Q: Which surface of the target does the binder cover? The target is a DUF3828 domain-containing protein from Vibrio: MKKYTLHIAFASLLSSTPVYALTPEELATVFFNKLPTEPESALDGLLASNPSIKTDDNQVMSLKALLKNYPNIHGKYQFSERICSYSIGEHIKRLTYIAGYEKSPMMFDFIFYNDGDEWQLNSIDTDTMDISTILNNKELCNVSKS

The starting design is a 73-residue minibinder: SITIRQRYYENGVYIKVIIEPVKIDGKDRYKVTITRTKDGKKETYILYFPFDPDADAFLYMLLKIRAIVKLLL

Folding the sequences together gives this model.
Amino acid sequence: MKKYTLHIAFASLLSSTPVYALTPEELATVFFNKLPTEPESALDGLLASNPSIKTDDNQVMSLKALLKNYPNIHGKYQFSERICSYSIGEHIKRLTYIAGYEKSPMMFDFIFYNDGDEWQLNSIDTDTMDISTILNNKELCNVSKS
Amino acid sequence: SITIRQRYYENGVYIKVIIEPVKIDGKDRYKVTITRTKDGKKETYILYFPFDPDADAFLYMLLKIRAIVKLLL
Repeated sequence: MKKYTLHIAFASLLSSTPVYALTPEELATVFFNKLPTEPESALDGLLASNPSIKTDDNQVMSLKALLKNYPNIHGKYQFSERICSYSIGEHIKRLTYIAGYEKSPMMFDFIFYNDGDEWQLNSIDTDTMDISTILNNKELCNVSKS
Repeated sequence: SITIRQRYYENGVYIKVIIEPVKIDGKDRYKVTITRTKDGKKETYILYFPFDPDADAFLYMLLKIRAIVKLLL
């Protein structure tokens, strides 16, 4: 008669998961997920990727005011869509989004920089372009846009 | 950097609006630059508004800007 008592030793693996910095696409996704309900927090989350940006800066406060007021003019937020993605090497990425509202879109143009460790927001341009302007904008998604 | 821009195109008229905070004589203001282009001719209008990022006051400024744009289109 064979008696096998299998004692499964529970080995608690202490795994140290590395802390992953967010990619530009992930940073933008978090921003647009929060934008409809928490526009100020959404922007603060993006700006936090760049420690050189002061959250009480007048331009930051002005962009927050724009994002809060845009639905009052152009209707309820509907969607976001990335329409352009452009990389210069491994350290610079430009992402262009449309944020769709009931009556009009808002364009977002993000430039991110990777210092070797983390992606940080370098610039954010907002551009309220009506549909006619979008159709006639030959600089849309253009690298030389400045 | 952070840019707040508006662009309109209608009936061959192109309008670009730049909204930026500035300091004038120690006071914060919104500088609104409106550029109108038609038939290769460019006109520039500069307006100043009180710096007030409070949602209601900022909305009022945006609505005044839209009214001016409609007159220029």

A: It covers a strand edge and the neighboring helices. The binder's first strand pairs with target residues N122 to T128, while its sheet, a loop and its helix meet the target's helical surface from N58 to I73. All structures and binding changes here are computed predictions, unconfirmed by measurement.

Q: Rate the first substitution, R66P: helps, hurts, or neutral?

A: It hurts predicted binding badly. Binder R66 only grazes target I73, but it sits in a helix, which proline probably disrupts. The variant has no reliable pose, so the start remains the working design.

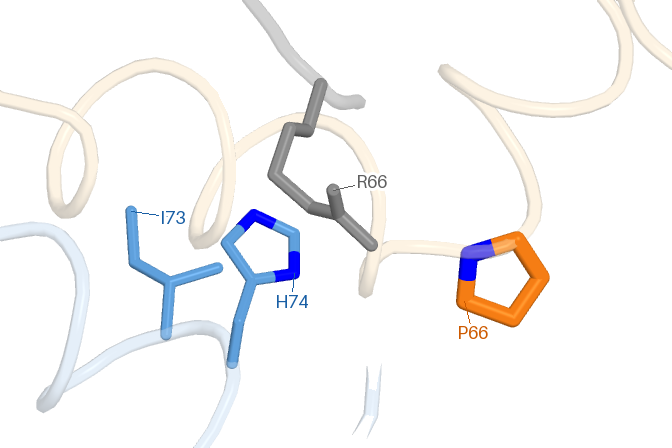
R66P overlaid on the earlier pose near target I73 and H74, with the old side chain gray, the new one orange and target residues blue. Dashes in these pictures mark polar contacts in a single prediction; some don't hold up in repeat predictions, and the text doesn't count them.

Q: Is I2L+I4L bad news for binding?

A: Yes, predicted binding suffers greatly, and both are dropped. The first-strand leucines touch the same target residues as before, including L63, but position 2 loses a backbone hydrogen bond to target Q59. Beta-branched isoleucine may suit this strand better.

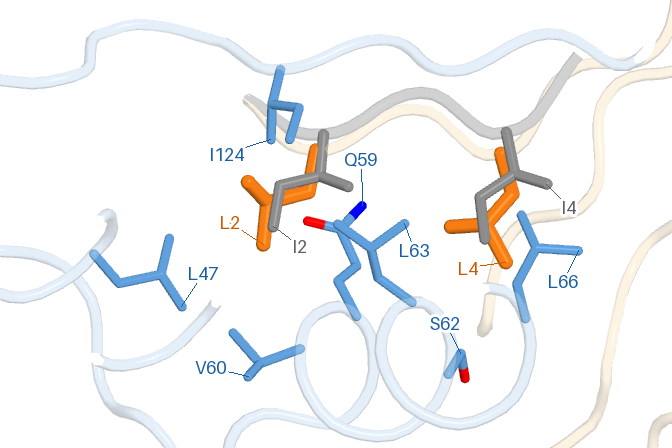
I2L+I4L beside target Q59, V60, L63, L66 and I124.

Q: Any binding penalty from Q6F?

A: None; it's a predicted bonus, and F6 joins the working design. Both side chains rest against target T128 from the first strand. The contact partner is unchanged, so the ring may simply bury that surface better than polar glutamine does.

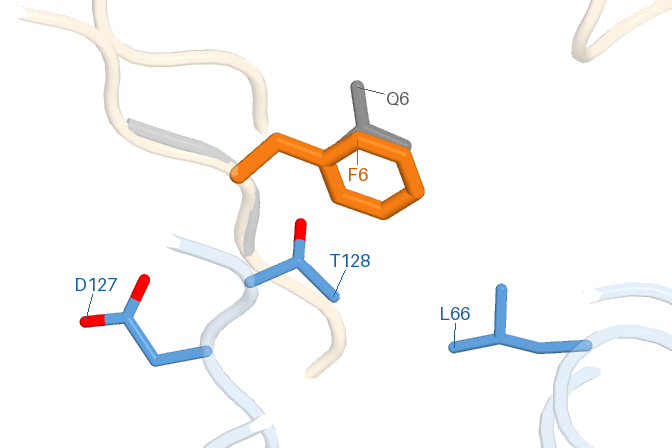
Q6F beside target L66, D127 and T128.

Q: Is it true, as my colleague thinks, that R5Q+F6Q binds more poorly than the working design?

A: Yes, the prediction agrees, so neither stays. Binder position 5 trades its salt bridge with target D127 for a hydrogen bond, while position 6 gives up its ring against target T128. Either could contribute.

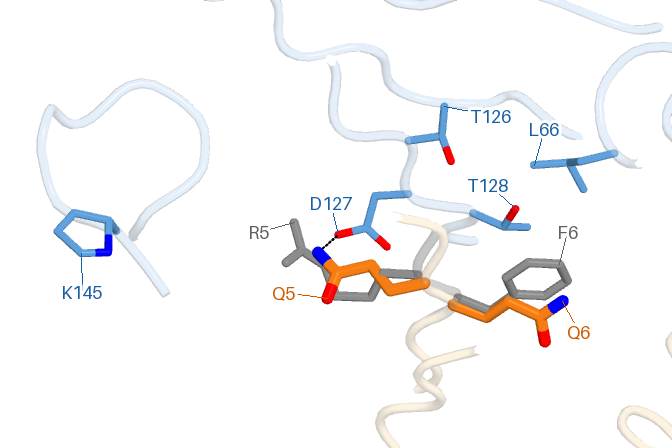
R5Q+F6Q beside target T126, D127 and T128.

Q: How does Y9F+F51Y rate?

A: It hurts modelled binding severely and is discarded. Without its hydroxyl, binder strand residue 9 loses hydrogen bonds to target S132 and T133 and only skims that helix. Loop residue 51 gains a hydrogen bond to target N58 but leaves M61. Binder R7 also loses its backbone pairing with target T128. Neither substitution can be singled out.

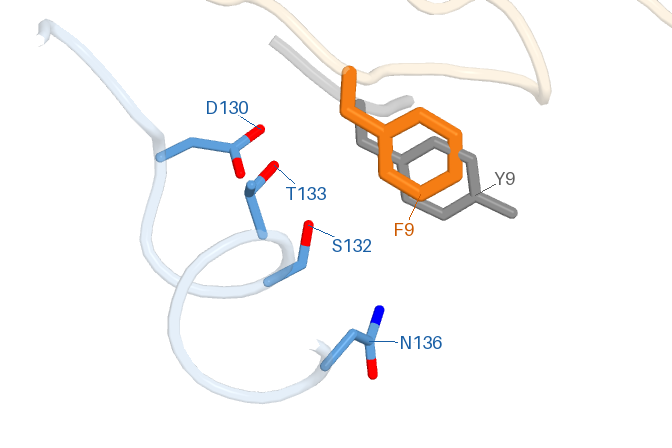
Y9F beside target D130, S132, T133 and N136.

Q: Is D56P+L71E bad news?

A: No, good news: predicted binding rises, and both are kept. Neither binder helix position touches the target steadily, before or after. Binder A55 loses a hydrogen bond to target N69, and binder D54 approaches the like-charged target E40, so the contacts don't explain the gain.

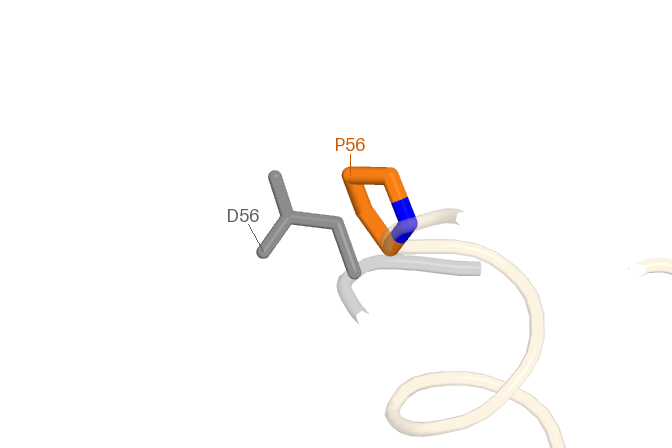
D56P, with no target residue close enough to draw.

Q: Any penalty from E10K?

A: Yes, a predicted penalty, so E10 stays. This reverses a charge on the binder's first strand, but neither residue makes steady target contact, leaving the cause unclear.

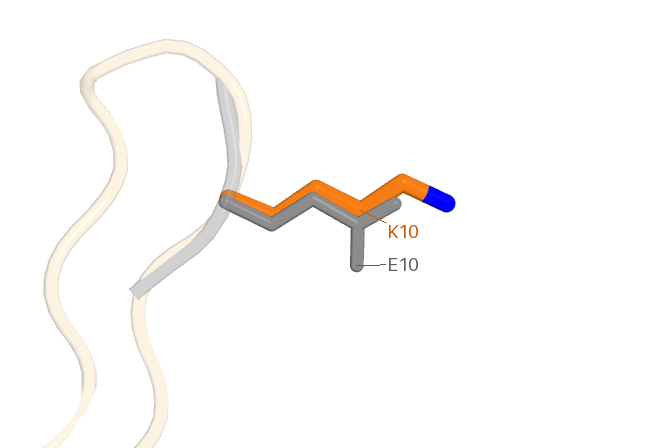
E10K, with no target residue within drawing range.

Q: My colleague expects weaker binding from P21A+L59N. Is that so?

A: No, it is predicted to bind more strongly, and both enter the working design. On the second strand, A21 keeps proline's contact with target N58 and replaces packing against Q59 with a backbone hydrogen bond. In the binder helix, N59 keeps leucine's contacts with target N69 and I73 and adds a hydrogen bond to N69. Binder R7 also gains a salt bridge to target E139. This round alone can't divide the credit.

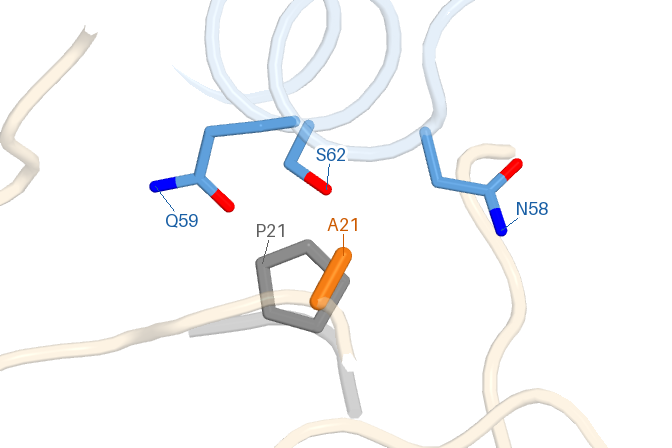
P21A beside target N58, Q59 and S62.

Q: Rate A21P+L47I: helps, hurts, or neutral?

A: It hurts computed binding heavily, and neither is kept. Proline removes the backbone hydrogen bond from binder position 21 to target Q59. Position 47, on the fourth strand, has no lasting target contact with either side chain.

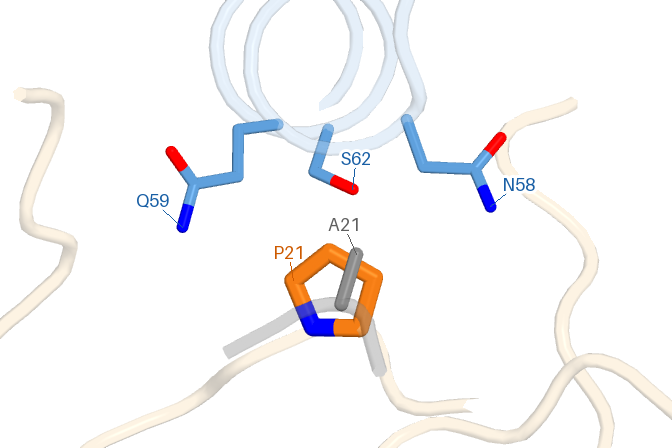
A21P beside target N58, Q59 and S62.

Q: Is A21P alone bad news?

A: Yes, predicted binding suffers greatly even without L47I, so A21 stays. Proline has no backbone NH to donate, which plausibly explains the lost bond to target Q59. Binder I2 loses its bond to Q59 as well.

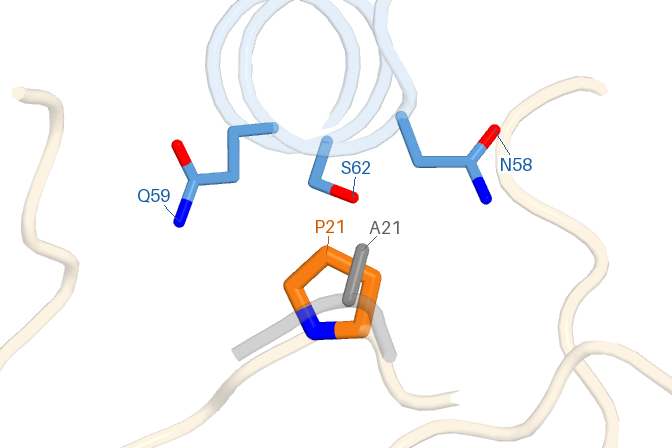
A21P alone, near target N58, Q59 and S62.

Q: Any penalty from R5L?

A: Yes, a large predicted one, so R5 remains. Leucine preserves the strand pairing and still touches target D127, but loses arginine's salt bridges to D125 and D127. This acidic patch appears to want a positive partner.

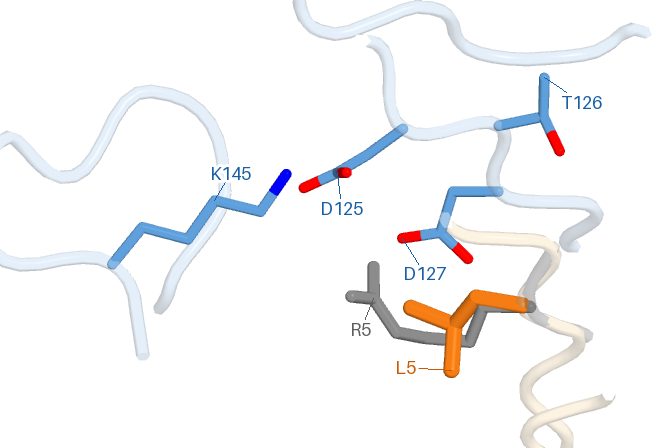
R5L beside target D125, T126, D127 and K145.

Q: Does P53L weaken binding, as my colleague suspects?

A: Yes, sharply in the prediction, and it is dropped. Both loop residues touch target M61, but with leucine, binder F51 leaves M61 and binder N59 loses its hydrogen bond to target N69. Proline's rigidity may hold the loop in place.

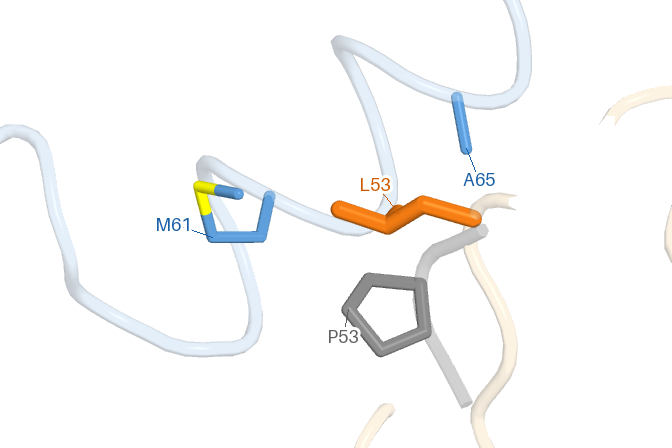
P53L beside target M61 and A65.

Q: How would you rate T3Y+F51S?

A: It hurts predicted binding greatly and is set aside. Binder T3 pairs with target I124 and T126, while binder F51 lies against target N58 and M61. The variant can't be placed with confidence, so crowding by tyrosine and lost packing with serine are only possibilities.

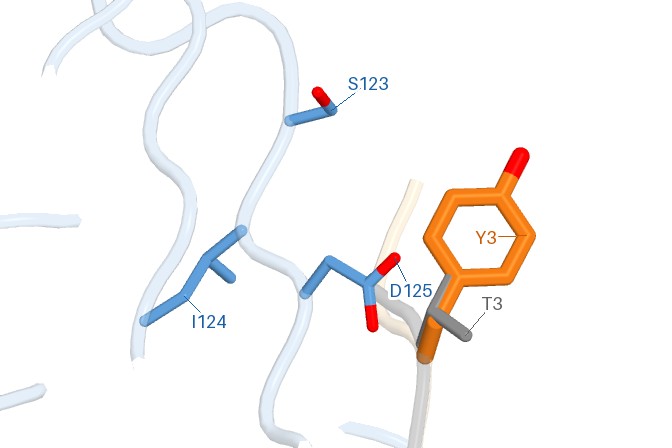
T3Y beside target S123, I124 and D125.

Q: Is R7L+F51G bad news?

A: Yes, expected binding falls steeply, and both are rejected. No dependable pose emerges. Leucine cannot reproduce binder R7's salt bridges to target D127 and E139, and glycine has no ring to cover target M61; either loss could matter.

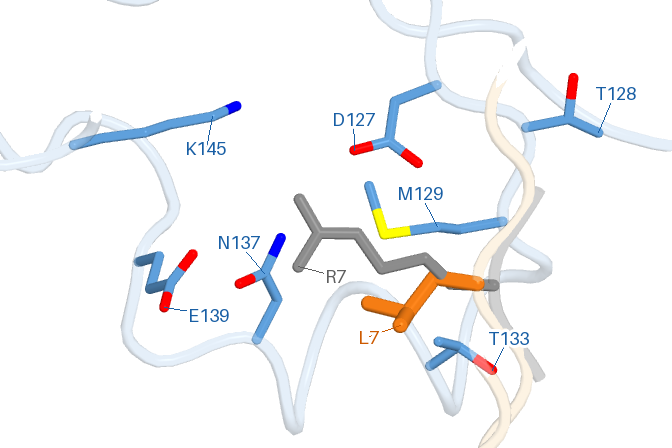
R7L overlaid on the earlier pose near target D127, M129 and E139.

Q: Any penalty from R5Y+D28G?

A: Yes, a heavy predicted penalty, so neither carries forward. The pair removes the arginine bridging target D125 and D127 and the third-strand aspartate that hydrogen-bonds to target N58. The new arrangement is uncertain, as is each substitution's share.

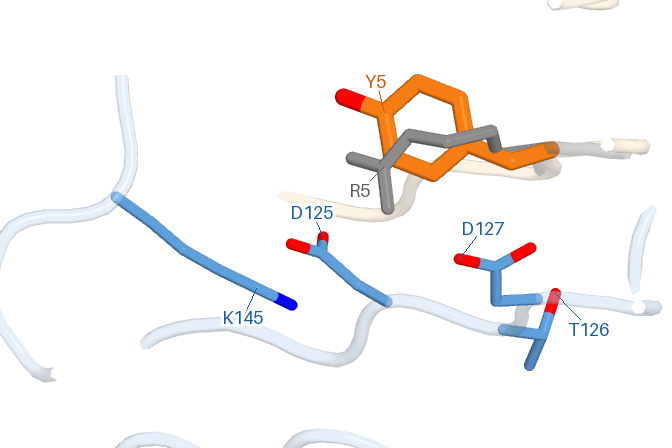
R5Y beside target D125, T126, D127 and K145.

Q: My colleague thinks S1I+P53L binds more poorly. Is that true?

A: Yes, far more poorly by prediction, and it is discarded. Binder S1 pairs with the backbone of target N122 and I124, and binder P53 touches target M61; the variant's contacts are unresolved. P53L is already costly alone, so this says little about S1I.

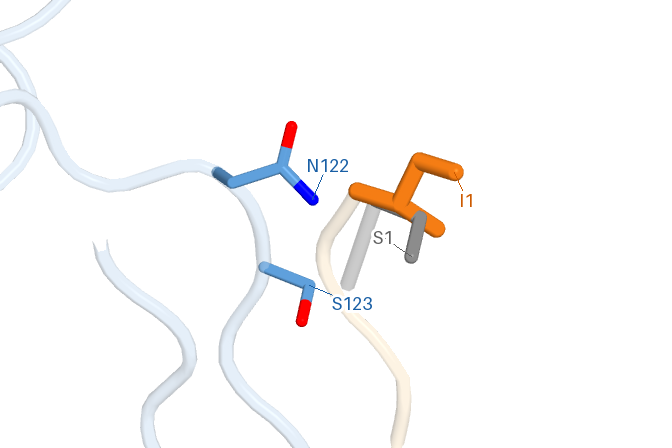
S1I beside target N122 and S123.

Q: Which design comes out best overall?

A: The one carrying Q6F+P21A+D56P+L59N+L71E, which has a confidently modelled interface and is predicted to bind far better than the start: SITIRFRYYENGVYIKVIIEAVKIDGKDRYKVTITRTKDGKKETYILYFPFDPDAPAFNYMLLKIRAIVKELL

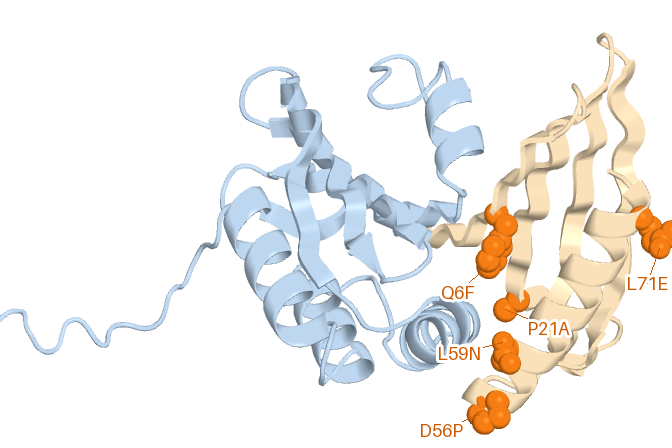
The final complex, with the target pale blue, the binder pale orange and side chains that differ from the start as orange spheres.

Q: What does this target want from a binder?

A: The predictions favor a strand paired along target N122 to T128. On that binder strand, they favor isoleucines at 2 and 4, phenylalanine at 6 against target T128, and arginine at 5 facing target D125 and D127. Arginine at 7 and tyrosine at 9 also look useful, though that evidence comes from paired substitutions.

Against the target's helical surface, they favor alanine at binder position 21, its backbone free to bond with target Q59, and proline at 53, probably with phenylalanine at 51, over target M61. Binder N59, P56 and E71 belong to the best design, but their individual value is unknown.

They disfavor proline at binder positions 21 and 66, lysine at 10, leucine at 53, and loss of the positive charge at 5.